The starting design is a 120-residue nanobody (VHH) directed at a bacterial Trp operon repressor.

Target sequence: MQQDFKELIQILLEIDNPADMECFLEEILTPSEKKDVILRWKLLKMVHSGMPQRQIASNLRISLCKITRGSKILKNPDSTCKRFLDRGLSEDTK

Starting nanobody: EVQLVESGGGLVQPGGSLTLSCAASGFTFSRYSMAWYRQAPGKKRELVAGVSVGDLTFYMDSVKGRFTISRDNAKNSVYLQMNSLRAEDTAVYYCAAWLSTDDPDLEHYWGQGTLVTVSS

Predicted starting complex, target first:
């Protein structure tokens, strides 16, 4: 793991409230990068829900290639993204 | 056997609010993803919002910030709160359900629809 990336992960783990996390991400990401990250998370949720990929592409008017990336992630049973999506909302949000 | 019954549609002025409800029966509700779709006259049916088995929600950009989808597994129901309604929201709204699985042959279940008209 690259040292700069390891340091970034450590900072993210130390941030313990939503306001600081939002401010940090807003400062380090460009508006375009933030939009892309949000879209990738939205696509992962839609694929995980079982919505057919061609329907997702048609409704969002995006290429199937963008959706296929998320599908490959979720087909890996060891995927961290899959684990969090399978859990759903945090148990603390009951 | 499976039924999805929408209610709550009606006539509302621009800027107004409505709550749509969909009552489900005939299947294990907690295993299904749920969504609202809408179809305006002369248009293709389009996704509005969805909620997964794990309560993760997703919205089309046209309704994000104005509409809220939610589900209540104890009541076998899904809801769509619609605020700040616009004329372009006029459509028949359909409730849909599908299993969270990769089965490509699994059909979605659909309700009969409820009409929402936004007009001054």
């Amino acid at each position: 793991m690259q040292q700069d990336f390891k340091e970034l992960i450590q900072i993210l783990l130390e941030i313990d409230n939503p306001a600081d996390m939002e401010c940090f991400l807003e400062e380090i990401l460009t508006p375009s990068e933030k939009k892309d990250v949000i879209l990738r998370w939205k696509l992962l949720k839609m694929v995980h829900s079982g919505m057919p990929q061609r329907q997702i592409a048609s409704n969002l008017r995006i290429s199937l290639c963008k959706i296929t990336r998320g599908s490959k992630i979720l087909k890996n049973p060891d995927s961290t993204c899959k684990r969090f999506l399978d859990r759903g909302l945090s148990e603390d949000t009951k | 056997e499976v039924q999805l019954v929408e209610s709550g549609g009606g006539l509302v002025q621009p800027g107004g609010s409505l709550t749509l409800s969909c009552a489900a029966s005939g299947f294990t509700f907690s295993r299904y993803s749920m969504a609202w779709y809408r179809q305006a006259p002369g248009k293709k049916r389009e996704l509005v919002a969805g909620v997964s088995v794990g309560d993760l929600t997703f919205y089309m950009d046209s309704v994000k910030g104005r509409f809220t989808i939610s589900r209540d597994n104890a009541k076998n129901s899904v809801y769509l709160q619609m605020n700040s309604l616009r004329a372009e929201d006029t459509a028949v709204y359909y409730c849909a359900a599908w299993l969270s699985t990769d089965d490509p042959d699994l059909e979605h279940y659909w309700g009969q629809g409820t009409l929402v008209t936004v007009s001054s």

Residues are numbered sequentially along each chain, not by an antibody scheme. All structures and effects on binding are computed, and none has been checked by experiment.

The nanobody's CDR2 lays Leu56 against target Lys45, Leu85 and Gly88, and Phe58 against target Met46, Ser49 and Met51. Ser33 in CDR1 and Trp98 in CDR3 both hydrogen-bond to the backbone of target Ser49, while framework residues Tyr37, Leu47 and Met60 meet the helix carrying target Gln55, Asn59 and Leu60. Each variant is made from, and compared with, the best design so far, called the incumbent.

What does S33Y do in CDR1? Binder Ser33 rests against target Ser49 as well as bonding to its backbone. Tyrosine is expected to reduce affinity greatly. No reliable binding pose emerges, probably because the ring cannot fit where the small serine sits.

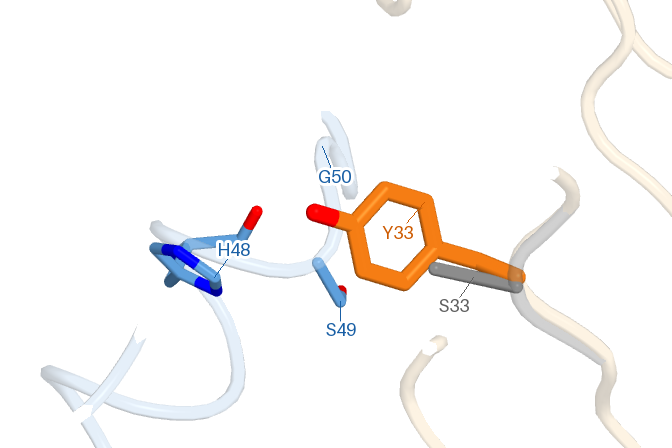
S33Y overlaid on the earlier pose, with the old side chain gray, the new one orange, and target His48, Ser49 and Gly50 blue. Each close-up shows one of several predicted models, with close polar atoms joined by dashes; a bond that most other predictions lack is treated as absent in the text.

How does S100N fare in CDR3? Binder Ser100 only grazes target His48, Ser49 and Gly50. Predicted affinity stays about the same. Asparagine bonds to the His48 backbone and lies against the other two, and binder Phe58 reaches target Lys45, but these added contacts bring no evident benefit.

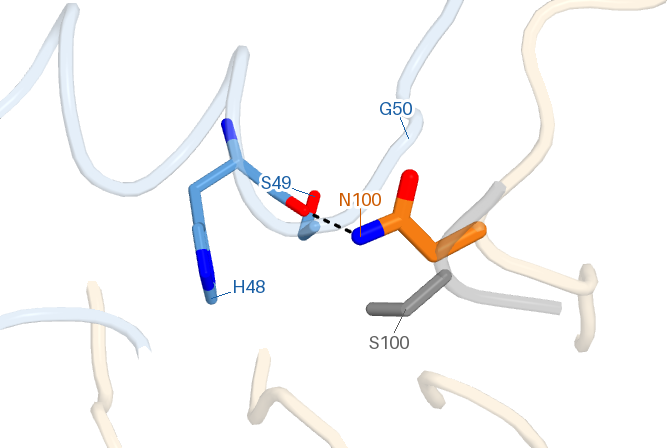
S100N beside target His48, Ser49 and Gly50.

What follows from L56E in CDR2? Binder Leu56 nestles among target Lys45, Leu85 and Gly88. The substitution is expected to reduce affinity sharply, and the variant cannot be placed with confidence. Despite the nearby lysine, this patch seems to need nonpolar packing, and burying a carboxylate is costly.

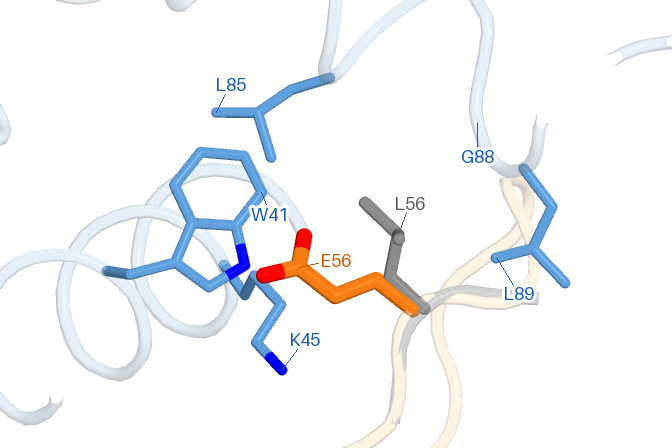
L56E overlaid on the earlier pose, near target Lys45, Leu85 and Gly88.

Does T101N change anything? Binder Thr101, in CDR3, brushes target Gly50. Affinity is expected to be essentially unchanged. Asparagine makes the same faint contact, suggesting a position at the margin of the interface.

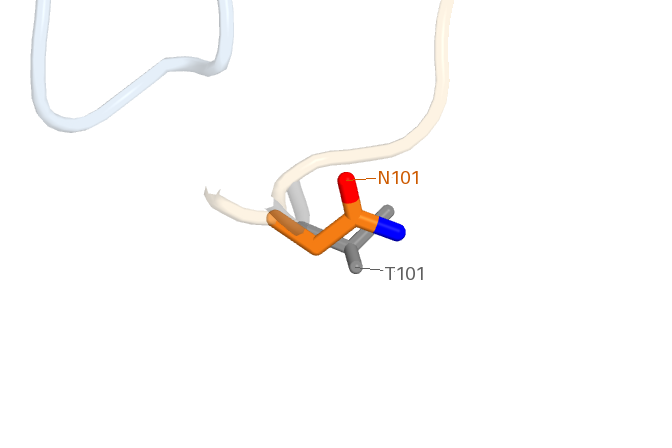
T101N, with no target residue close enough to draw.

What happens when W98Y exchanges one aromatic ring for another? Binder Trp98 covers target Ser49, Gly50 and Met51 and bonds to the Ser49 backbone. Tyrosine is expected to enhance affinity greatly, and this variant becomes the incumbent. Its ring lies over target Gly50, Met51 and Pro52, and it hydrogen-bonds to target Gln55. The slimmer ring with a hydroxyl at its tip probably suits this loop and the adjoining helix better. Elsewhere, binder Phe58 gains contact with target Lys45, while binder Asp61 loses its salt bridge to target Lys42.

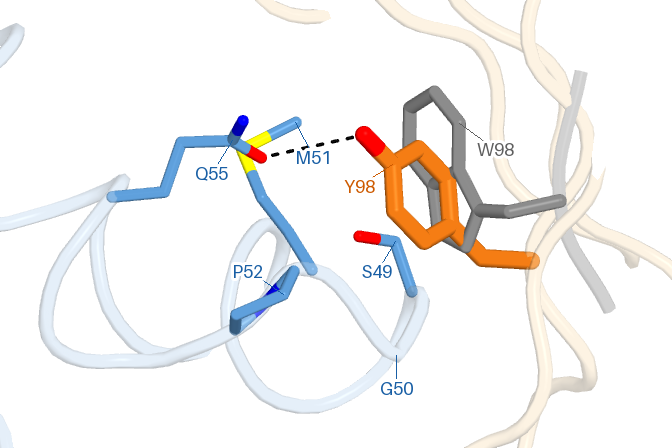
W98Y with target Ser49, Gly50, Met51, Pro52 and Gln55.

What if S100A removes a hydroxyl? In the new incumbent, binder Ser100 hydrogen-bonds to the backbone of target His48. Little change in affinity is expected. Alanine merely skims target His48, Ser49 and Gly50, so the lost bond appears to contribute little.

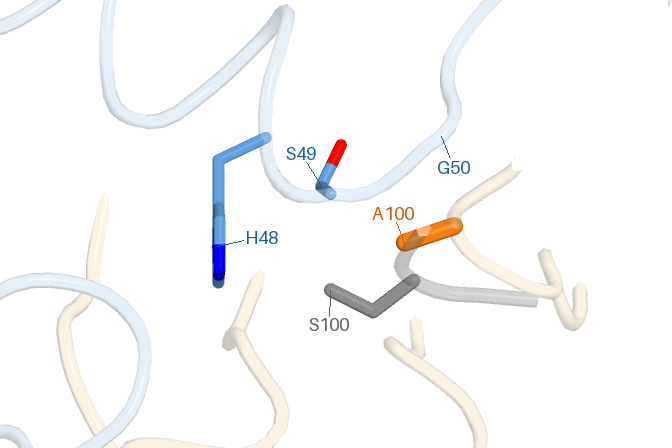
S100A beside target His48, Ser49 and Gly50.

How does CDR2 respond to G54K? Binder Gly54 lies in glancing contact with the target stretch from Leu85 to Leu89. Lysine is expected to reduce affinity. It leans on target Asp86, Arg87 and Gly88, and the salt bridge from binder Asp61 to target Lys42 returns. These gains do not explain the decline, though fitting a long side chain here may carry a cost.

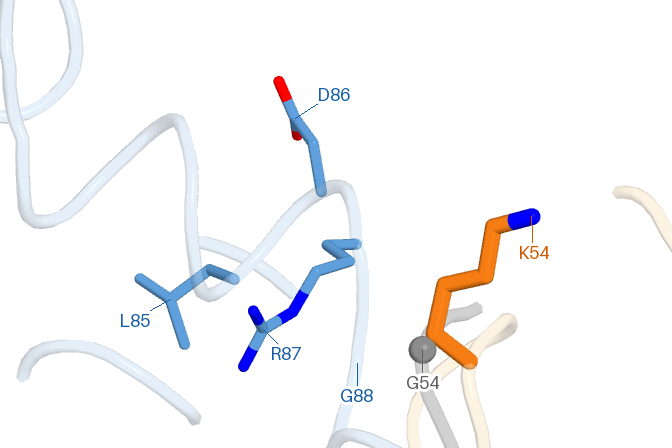
G54K with target Leu85, Asp86, Arg87 and Gly88.

What comes of L106Q in CDR3? Binder Leu106 has only a fleeting contact with target Gly50. The substitution is expected to enhance affinity and is carried forward alongside W98Y. Glutamine makes no lasting contact with the target, but binder His108 now settles against target Pro52. The benefit may be indirect, perhaps arising from how CDR3 sits.

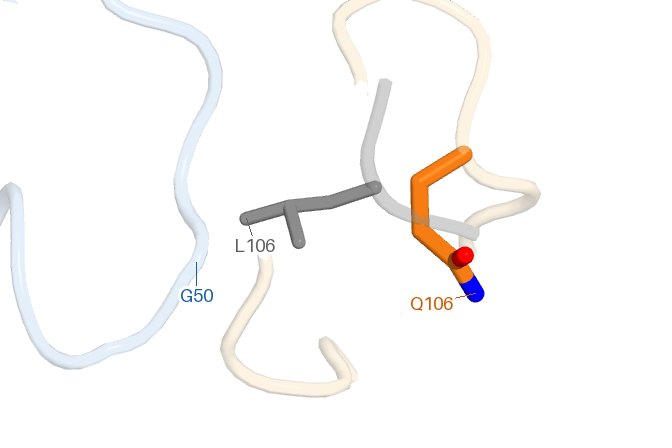
L106Q near target Gly50.

What about an acidic side chain, with G54D? Binder Gly54 still skirts target Leu85 through Leu89. A large reduction in affinity is expected, and no dependable pose is found. Aspartate may be repelled by target Asp86 and the nearby backbone carbonyls.

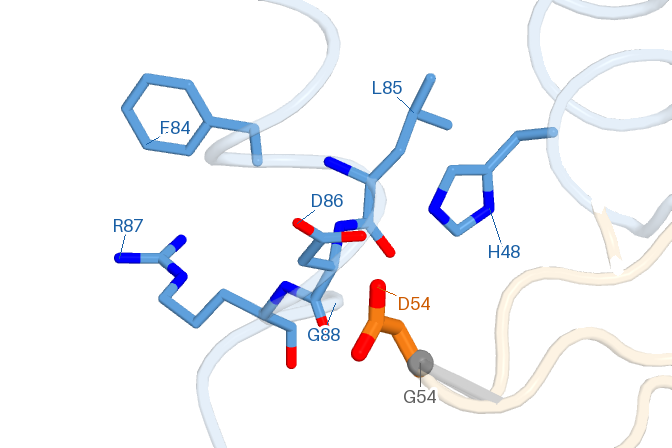
G54D overlaid on the earlier pose, near target His48 and Phe84 through Gly88.

And how does G54S compare? It replaces the same binder glycine, with its light touch on target Leu85 through Leu89. Serine is expected to enhance affinity, and it joins the incumbent. It hydrogen-bonds to the backbone of target Leu85, probably because a small, neutral hydroxyl group can reach that backbone without crowding it.

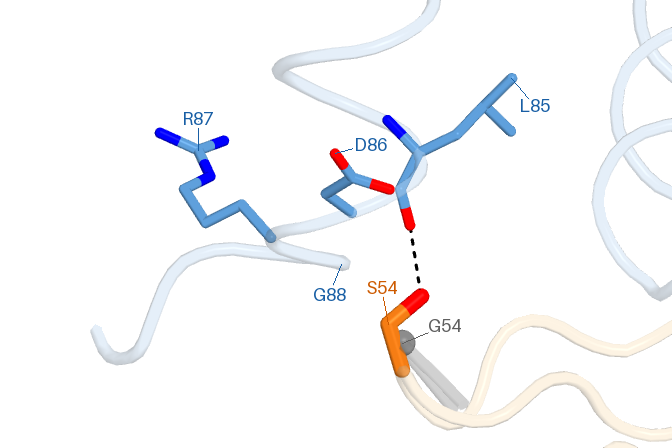
G54S with target Leu85, Asp86, Arg87 and Gly88.

Where does S54L lead? Binder Ser54 now holds the bond to the target Leu85 backbone. Leucine is expected to reduce affinity severely, leaving the binding pose uncertain. Its side chain cannot make that bond and is likely too bulky for the space.

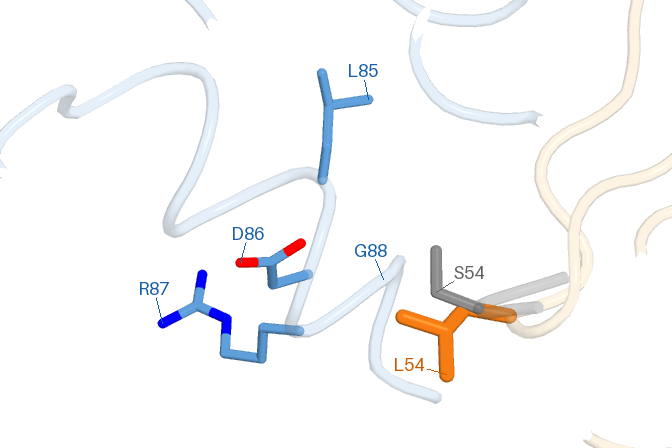
S54L with target Leu85, Asp86, Arg87 and Gly88.

What is the effect of the extra methyl group in S100T? Binder Ser100 bonds to the backbone of target His48. Expected affinity holds roughly level, so serine stays. Threonine rests against His48 without the bond, again suggesting that the bond is dispensable.

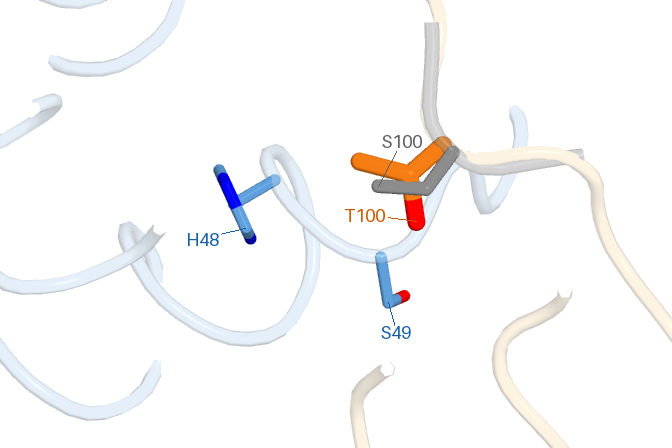
S100T beside target His48 and Ser49.

How does F58K play out? Binder Phe58 sits against target Lys45, Met46, Ser49 and Met51. This substitution is expected to reduce affinity steeply, and no convincing complex results. Lysine presumably gives up the ring's fit against the methionines while bringing a positive charge close to target Lys45.

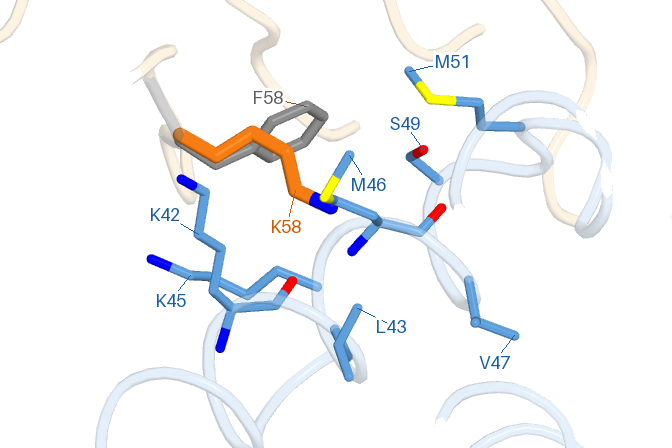
F58K overlaid on the earlier pose, near target Lys45, Met46, Ser49 and Met51.

What does H108E do in CDR3? In this incumbent, binder His108 only just reaches target Pro52. No appreciable shift in affinity is expected, and histidine is retained. Glutamate touches Pro52 just as lightly, so its charge probably remains exposed to water.

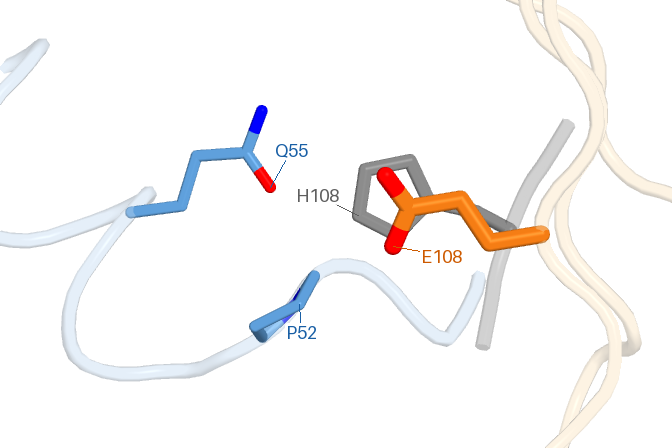
H108E near target Pro52 and Gln55.

What if S100E places that charge elsewhere in the loop? Binder Ser100 still bonds to the target His48 backbone. Glutamate is expected to reduce affinity. It lies against His48 but comes close to the negative charge of target Asp86. Since asparagine, alanine and threonine are tolerated, repulsion is a likelier cause than the missing bond.

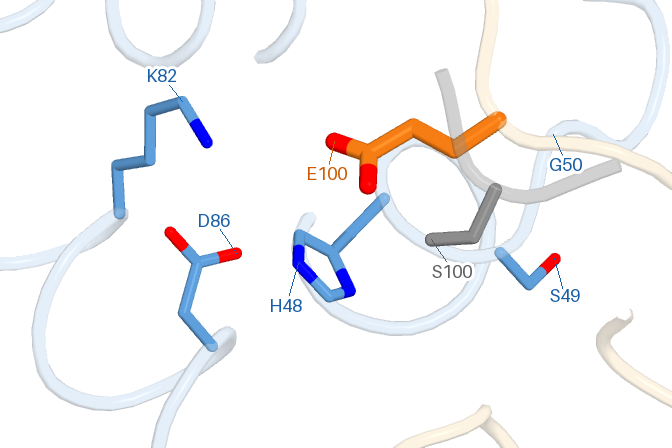
S100E with target His48, Ser49, Gly50, Lys82 and Asp86.

How does the branched side chain of S54I fare? Binder Ser54 is hydrogen-bonded to the target Leu85 backbone. The expected result is a large reduction in affinity. Isoleucine presses on target Leu85 and Gly88, which binder Leu56 no longer contacts, and binder Ser33 loses its bond to target Ser49. Binder Val53 gains contact with target Leu89 and binder Ser100 gains a bond to target His48, but the added bulk seems to displace more valuable interactions.

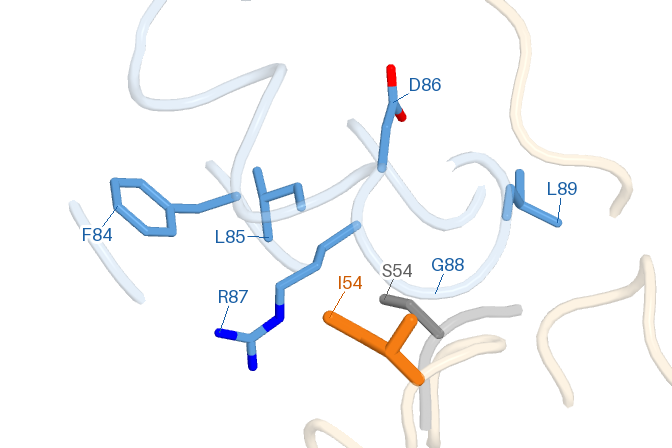
S54I with target Phe84 through Leu89.

What happens with S33T? Binder Ser33 touches target Ser49 and bonds to its backbone. Threonine is expected to reduce affinity. It keeps the contact but loses the bond, perhaps because its methyl group forces the hydroxyl out of alignment.

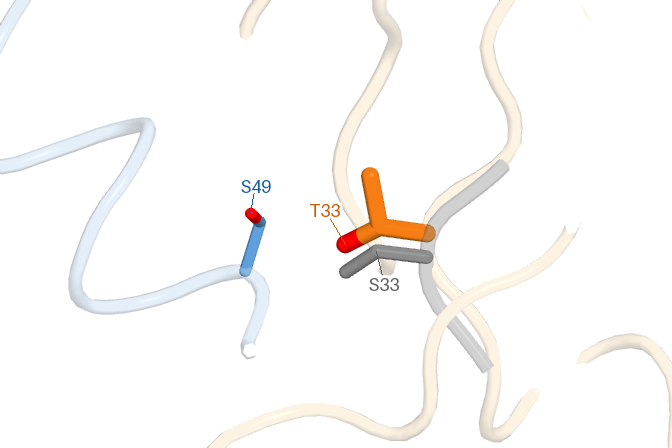
S33T beside target Ser49.

What does S33L do at the same position? Here leucine replaces the binder serine that sits against target Ser49 and bonds to it. Affinity is expected to be greatly reduced, with no trustworthy pose. As with tyrosine, a larger side chain probably crowds the target while forfeiting the serine's bond.

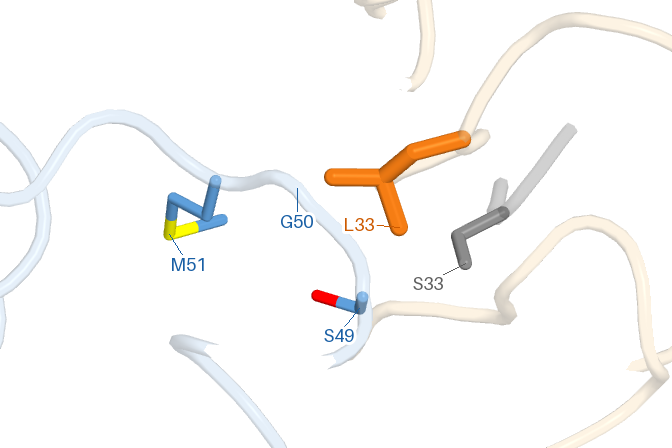
S33L with target Ser49, Gly50 and Met51.

The best design overall carries G54S/W98Y/L106Q. Together these substitutions are expected to enhance affinity greatly over the start, and the interface is modeled with confidence.

Final nanobody: EVQLVESGGGLVQPGGSLTLSCAASGFTFSRYSMAWYRQAPGKKRELVAGVSVSDLTFYMDSVKGRFTISRDNAKNSVYLQMNSLRAEDTAVYYCAAYLSTDDPDQEHYWGQGTLVTVSS

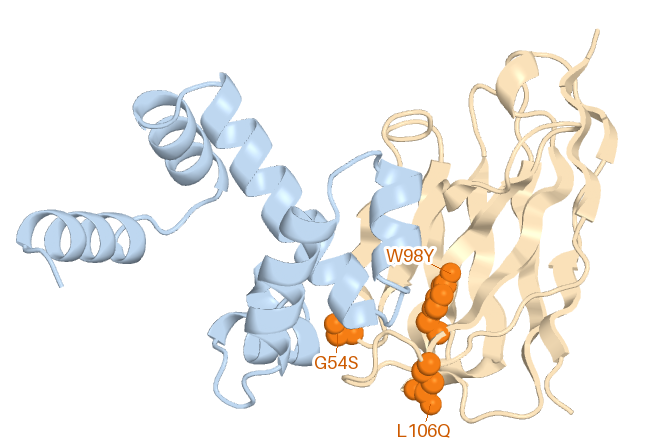
The final complex, with the target pale blue, the binder pale orange, and the G54S/W98Y/L106Q side chains as orange spheres.

What, then, does this target want from a binder? The predictions favor aromatic and nonpolar packing at the center: binder Tyr98 over target Gly50 through Pro52 with a bond to Gln55, binder Phe58 against target Met46 and Met51, and binder Leu56 among target Lys45, Leu85, Gly88 and Leu89. They also favor serines at binder positions 33 and 54, bonding to the backbones of target Ser49 and Leu85 respectively. Binder Tyr37, Leu47 and Met60 and the backbones of Thr57 and Tyr59 complete the interface, though no variant tests them.

At the margins, glutamine is preferred to leucine at binder position 106, while positions 101 and 108 accept the substitutions tried and position 100 accepts small neutral residues. The predictions argue against anything larger than serine at 33 or 54, against charged replacements for Leu56 or Phe58, and against acidic side chains at 54 or 100, near target Asp86.